# Fitting an antibody to a charged site on a HicA toxin

The target, a bacterial addiction module toxin of the HicA family, posed a problem of mixed chemistry. Acidic and basic side chains lay beside small hydrophobic patches and exposed backbone, so an antibody Fv had to offer each a different kind of partner. All structures and binding effects described here came from computational prediction, with none measured in a laboratory.

Target sequence: MPKLPHLSGAAVVKALEKLGFVKVRQSGSHVIMRRGSKGCVVPMHGEVKVGTLAGLLRQADISPDEFIAVL

Starting Fv: VH: QVQLVQSGAEVKKPGASVKVSCKASGYTFTSYAINWMRQAPGQGLEWMGWINPNGGYAKYADKFQGRVTFTLDTSISTAYMELSRLRSDDTAVYYCARAGRLTYSLDYWGQGTLVTVSS VL: DVVMTQSPLSLPVTLGQPASISCRSSQSSVGTFGNTDLHWYLQKPGQSPQLLIYKVSNRASGVPDRFSGSGSGTDFTLKISRVEAEDVGVYYCMQTYSTLATFGQGTKLEIK

Computed backbone of the complex, before any changes:
Amino acid sequence: MPKLPHLSGAAVVKALEKLGFVKVRQSGSHVIMRRGSKGCVVPMHGEVKVGTLAGLLRQADISPDEFIAVL
Amino acid sequence: QVQLVQSGAEVKKPGASVKVSCKASGYTFTSYAINWMRQAPGQGLEWMGWINPNGGYAKYADKFQGRVTFTLDTSISTAYMELSRLRSDDTAVYYCARAGRLTYSLDYWGQGTLVTVSS
Amino acid sequence: DVVMTQSPLSLPVTLGQPASISCRSSQSSVGTFGNTDLHWYLQKPGQSPQLLIYKVSNRASGVPDRFSGSGSGTDFTLKISRVEAEDVGVYYCMQTYSTLATFGQGTKLEIK
Repeated sequence: MPKLPHLSGAAVVKALEKLGFVKVRQSGSHVIMRRGSKGCVVPMHGEVKVGTLAGLLRQADISPDEFIAVL
Repeated sequence: QVQLVQSGAEVKKPGASVKVSCKASGYTFTSYAINWMRQAPGQGLEWMGWINPNGGYAKYADKFQGRVTFTLDTSISTAYMELSRLRSDDTAVYYCARAGRLTYSLDYWGQGTLVTVSS
Repeated sequence: DVVMTQSPLSLPVTLGQPASISCRSSQSSVGTFGNTDLHWYLQKPGQSPQLLIYKVSNRASGVPDRFSGSGSGTDFTLKISRVEAEDVGVYYCMQTYSTLATFGQGTKLEIK
């Protein structure tokens, strides 16, 4: 299992868009992303902690390998 | 008005490859995923996979993994499906369809492309 | 792998009578937003499929209100309150709530 990188919130959003997610709204420092009934909330920080990234990928039903493939 | 227009029918021999095109119009091509399906004569619909024109990420159904490739030419709003190592049971009508951004339902379909594989 | 099982596979119906088509998934799906990505399509004879119902119960544009969808968990139903001649064709359910989509086998609706 590859290790997840340290990424900005903006980079996380860009990668999710490549995976077919769309930005449905932004609430303060958070962006809500959806792909059908799947989705997650991305904190728009300069660095998203790896544990937070892992959690939002699980919420979105995206494997680490799948996510890393579009970086 | 949204339209997906596919390339014409093909006749192929076993072992060959086929490439079907799907030209989109009436919407922003890069904003919507393209799905590919097929339907053998007298049979049901079979999902083959999808491609996101924003960056070209593709996902394939397990059955087709290793034999099918989806590609794009965004300059002409066209998606392509190539199926290799054809066999007779690949004879089918092949469809492209656009997935709705939030619904992921297939809201607009191409007219279909008959691919016949015979020796 | 999510398997979608439709019943019946063949549905002869008297004109003007109701029809009901079942779709059962092998896995329960509850999305992050509480939605279910279950859709219905009609393929009329000689035509490409067309979207009827998306996300269980939402009618696509131009679809008559005699068509309705319902269900939750693993069990979903498409209903036609009064079958008309133009409703002849094959009905498919499709799930998109996994990273891979699948269709049901189809239900052929015919006027008897």

Numbering is sequential along each chain, with antibody residues labelled heavy or light. Each candidate was made from, and compared with, the best variant up to that point, called the working design.

## The heavy loops and the target turn around S37

Heavy Y104L was flagged as probably binding more tightly than the start. In CDR-H3, tyrosine had packed against target R35 and G36 and hydrogen-bonded to the backbone of target G20. Leucine kept the packing without the bond, while heavy W50 lost contact with target L19. A smaller hydrophobic side chain apparently sufficed, though these losses did not explain the gain. This candidate became the working design.

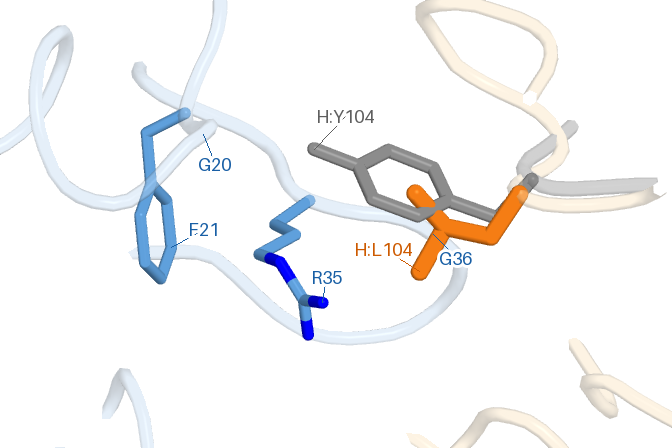
Heavy Y104L, with the old side chain gray, the new one orange, and target G20, F21, R35 and G36 blue. Here and below, any dashes link polar atoms that lie close in one sampled model; some don't hold up in repeat predictions, and the text doesn't count them.

Following heavy Y57R, the target was predicted to be bound far less well. This CDR-H2 tyrosine had rested on target L19 and V70, and with arginine no reliable complex emerged. A flexible, charged side chain was probably a poor cover for that hydrophobic patch, and tyrosine stayed.

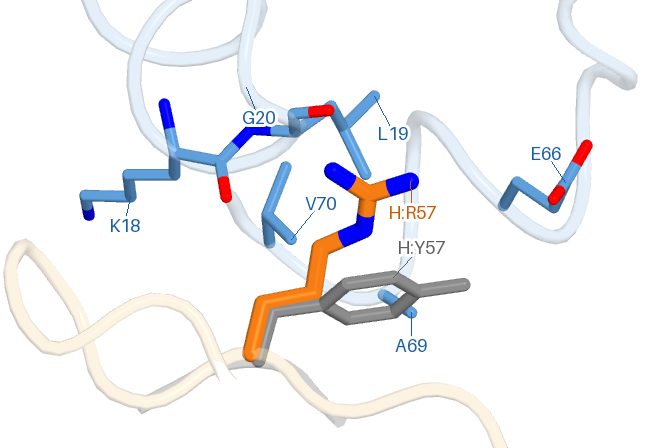
Heavy Y57R, overlaid on the earlier pose, near target L19, E66 and V70.

Heavy R101F/light D37N was judged likely to be very detrimental to binding. Heavy R101 in CDR-H3 had leaned on target V22, while light D37 in CDR-L1 had hydrogen-bonded to both the backbone and side chain of target S37. The candidate could not be placed with confidence and was dropped. A neutral amide might have weakened those bonds, but either replacement could have been responsible.

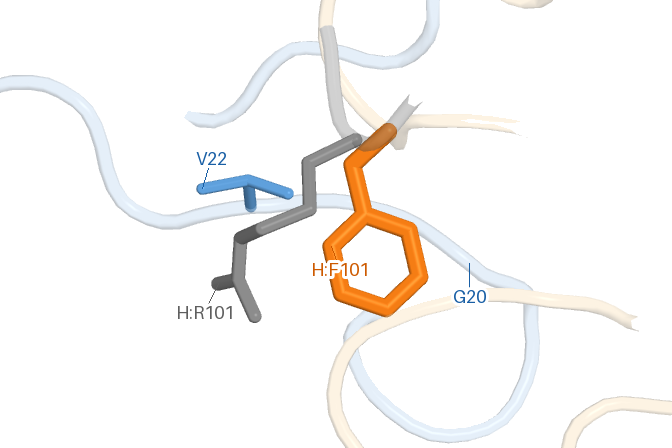
Heavy R101F, overlaid on the earlier pose, beside target G20 and V22.

With light T32E, predicted affinity fell sharply. The CDR-L1 threonine had fitted against target K38 and G39, forming hydrogen bonds to the backbone of target S37, G39 and Q59. Glutamate left the binding arrangement uncertain, perhaps because a longer, charged group could not sit so near backbone carbonyls. Threonine was retained.

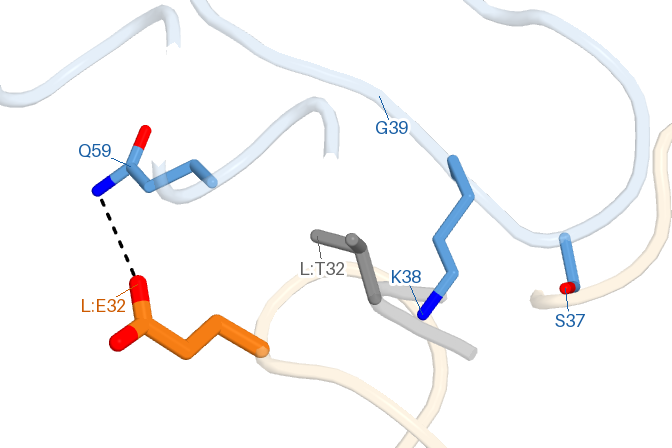
Light T32E among target S37, K38, G39 and Q59.

## CDR-H2 and CDR-L3 beside the target helices

The heavy Y57N mutant showed greatly diminished binding in the model and was set aside. No dependable pose replaced the one in which tyrosine covered target L19 and V70. Since asparagine is neutral, the result suggested that losing the broad ring was costly even without adding a charge.

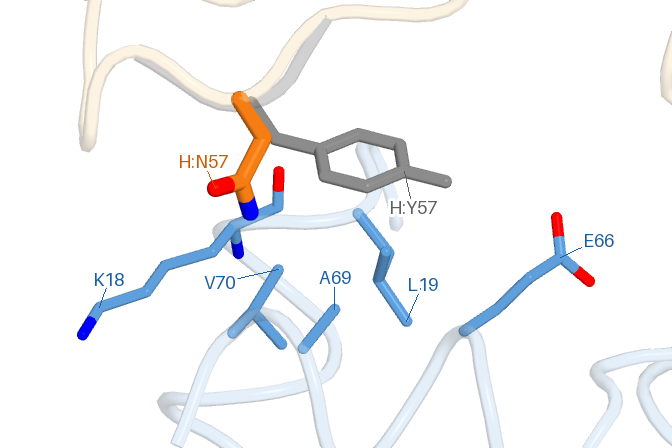
Heavy Y57N, superimposed on the earlier pose, near target L19, E66 and V70.

Light T99R was marked as a probably tighter binder than the working design. Threonine in CDR-L3 had only grazed target R35 and E66. Arginine formed salt bridges with target D61 and E66, hydrogen-bonded to the backbone of the former and packed against target I62. Heavy W50 also gained contact with target R35. The longer, positive side chain seemed to reach an acidic patch that threonine could not, and it was carried forward.

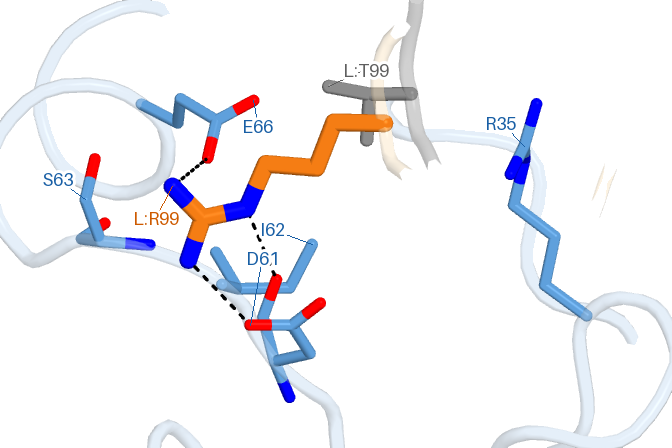
Light T99R with target R35, D61, I62 and E66.

Heavy W50A/L104Q was expected to harm binding severely. Both original residues, in CDR-H2 and CDR-H3 respectively, had packed against target R35, and the leucine also met target G36. The candidate gave no trustworthy complex and was discarded. Stripping nonpolar surface from around the target arginine was a plausible cause, although the two effects could not be separated.

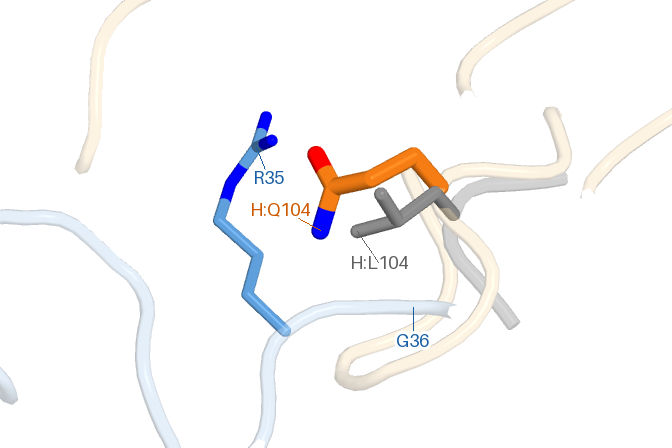
Heavy L104Q, laid over the earlier pose, beside target R35 and G36.

In the case of heavy N52R, computed affinity dropped steeply. The CDR-H2 asparagine had hydrogen-bonded to the backbone of target E17 and K18, whereas the arginine variant had no well-defined placement. Backbone bonds demand close geometry, which a short amide probably met better than a long cation. Asparagine remained.

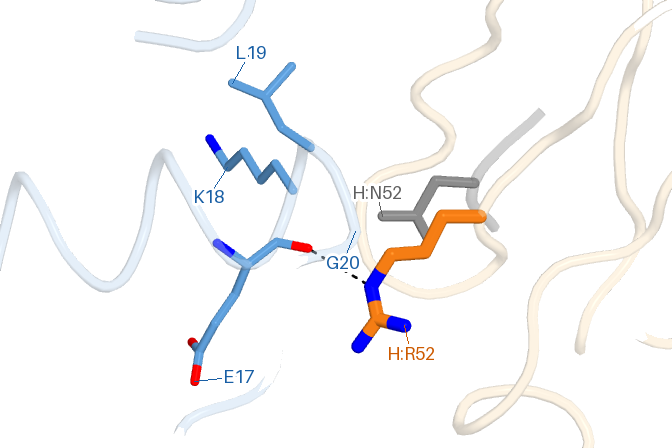
Heavy N52R beside target E17, K18, L19 and G20.

For the heavy Y57D mutant, modelled binding was much weaker. Tyrosine had covered target L19 and V70 and, in this working design, hydrogen-bonded to target E66. Aspartate yielded no credible pose and was rejected. It presumably lacked the surface to cover the patch, and its charge may also have repelled that glutamate.

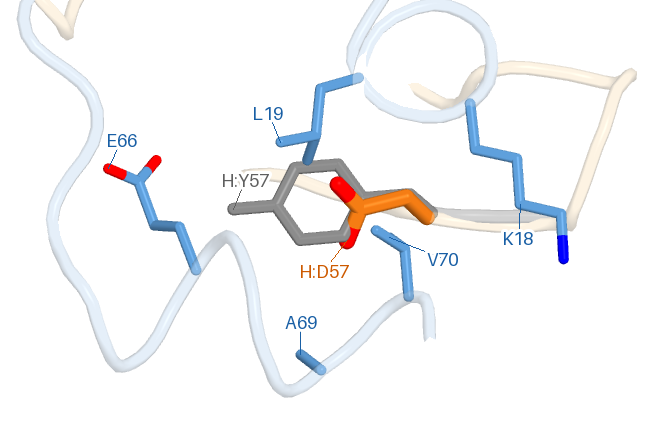
Heavy Y57D, overlaid on the earlier pose, with target L19, E66 and V70.

Heavy N54S/light R99Q was flagged as probably looser than the working design. In CDR-H2, faint contact with target E17 and K18 shrank to the lysine alone. The light-chain glutamine packed against target R35 and I62 but lost arginine's salt bridges and backbone bond, although light S98 gained a hydrogen bond to target D61. Lost charge pairing seemed the likelier cause, but neither replacement was tested alone, and neither was kept.

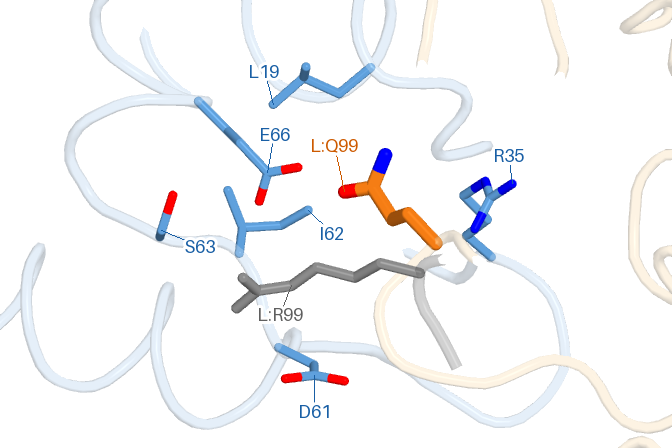
Light R99Q near target R35, D61, I62 and E66.

After heavy N54E, the target was expected to be held far more weakly. Glutamate, like asparagine, merely brushed target E17 and K18. Elsewhere, light R99 lost its bonds to target D61 and heavy L102 left target V24, while light T32 gained contacts with target K38 and Q59. Repulsion from target E17 might have shifted the interface, but the local contacts did not explain so large an effect. The working design stood.

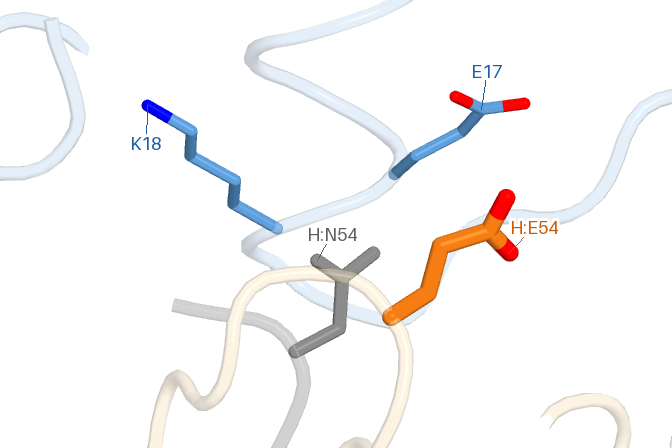
Heavy N54E next to target E17 and K18.

## Around target R34 and R35

Light S29L/N35D was judged likely to benefit binding. Within CDR-L1, leucine made slight contact with target S37, where serine had had no steady partner. Aspartate turned asparagine's glancing contact with that residue into packing and formed a salt bridge with target R34. Meanwhile, heavy L102 lost contact with target V24, light D37 with target G36, and light R99 its salt bridge to target D61. The new charge pair may have outweighed these losses, but the gain belonged to both replacements together, and both were carried forward.

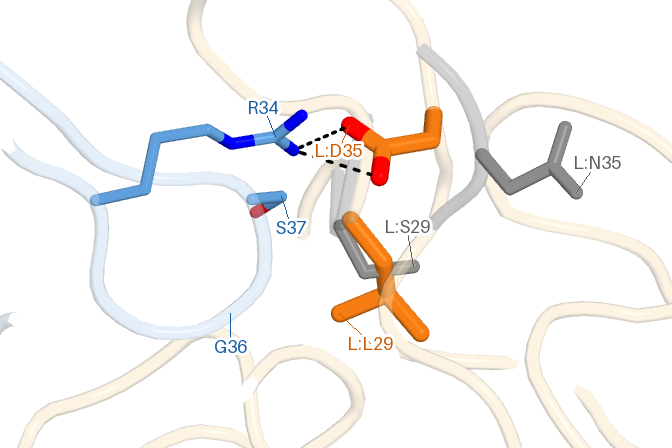
Light S29L/N35D with target R34, G36 and S37.

With heavy W50L/light D35W, affinity was predicted to decrease. Leucine gave up the heavy tryptophan's packing against target R35. The new light tryptophan lay against target R34, G36 and S37 and bonded to the glycine's backbone, but the salt bridge disappeared. Heavy N52 also lost its backbone bonds, while light F33 gained one with target S37. The added contacts apparently did not repay the losses, though neither replacement could be blamed alone. Both were left behind.

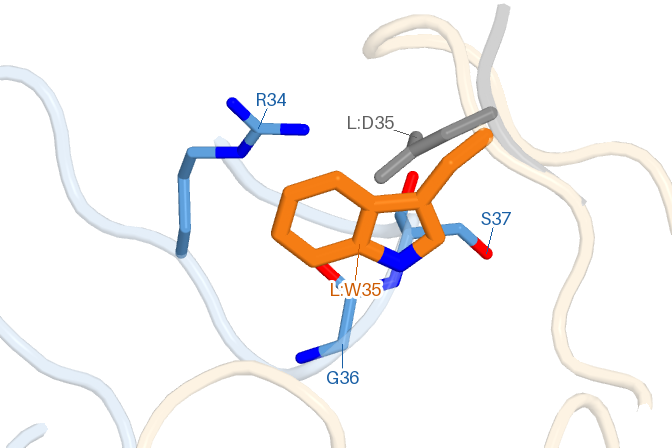
Light D35W beside target R34, G36 and S37.

The light A101Y mutant showed enhanced binding in the prediction. Alanine in CDR-L3 had made no lasting contact, whereas tyrosine hydrogen-bonded to target R35, and light R99 regained its salt bridge with target D61. The ring probably carried its hydroxyl across a gap that alanine could not span. This replacement joined the working design.

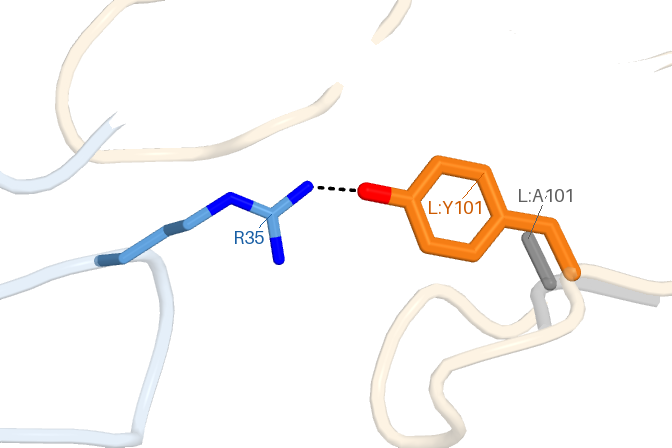
Light A101Y and target R35.

## The patch at target L19 and V70

Heavy Y57E was marked as probably far looser than the working design and was not adopted. Glutamate only skimmed target K18, abandoning tyrosine's packing against target L19 and V70. The salt bridges from heavy K59 to target E66 and light R99 to target D61 also vanished. As with arginine, asparagine and aspartate, loss of the ring's hydrophobic surface was the simplest explanation.

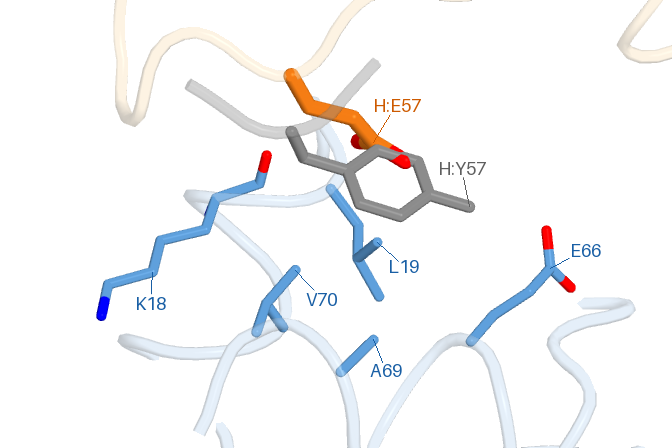
Heavy Y57E near target K18, L19, E66 and V70.

## The interface as a whole

The best design combined heavy Y104L with light S29L/N35D/T99R/A101Y. It was predicted to bind far better than the start, and its interface was modelled with confidence.

Final Fv: VH: QVQLVQSGAEVKKPGASVKVSCKASGYTFTSYAINWMRQAPGQGLEWMGWINPNGGYAKYADKFQGRVTFTLDTSISTAYMELSRLRSDDTAVYYCARAGRLTLSLDYWGQGTLVTVSS VL: DVVMTQSPLSLPVTLGQPASISCRSSQSLVGTFGDTDLHWYLQKPGQSPQLLIYKVSNRASGVPDRFSGSGSGTDFTLKISRVEAEDVGVYYCMQTYSRLYTFGQGTKLEIK

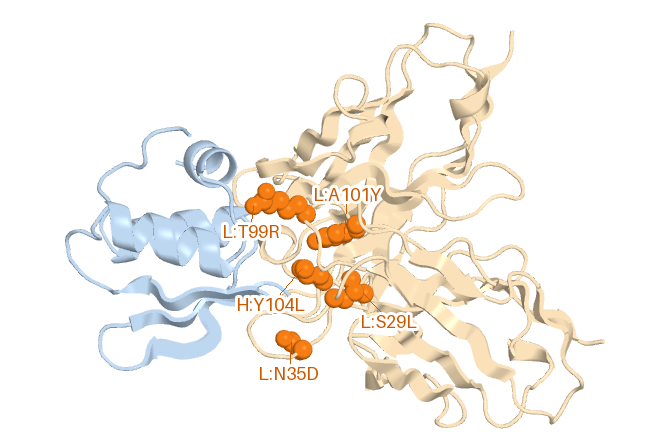
The final complex, with the target pale blue, the antibody pale orange and side chains that differ from the start shown as orange spheres.

The predictions favored matching charge locally: arginine at light 99 for target D61 and E66, lysine at heavy 59 for target E66, and aspartate at light 35, introduced alongside leucine at light 29, for target R34. Around target R35, they favored packing from heavy W50 and L104 plus a hydrogen bond from light Y101. Tyrosine at heavy 57 covered target L19 and V70, while heavy R101 and L102 covered target V22. Compact polar residues at heavy 52, light 32 and light 37 engaged the target's backbone.

The predictions argued against charged or small polar substitutes for heavy Y57, and against long charged side chains where short ones sat near the target, namely arginine at heavy 52 and glutamate at heavy 54 or light 32. Overall, they favored keeping the hydrophobic cover and backbone bonds while giving loosely engaged light-chain positions the reach and polarity to meet nearby target charges.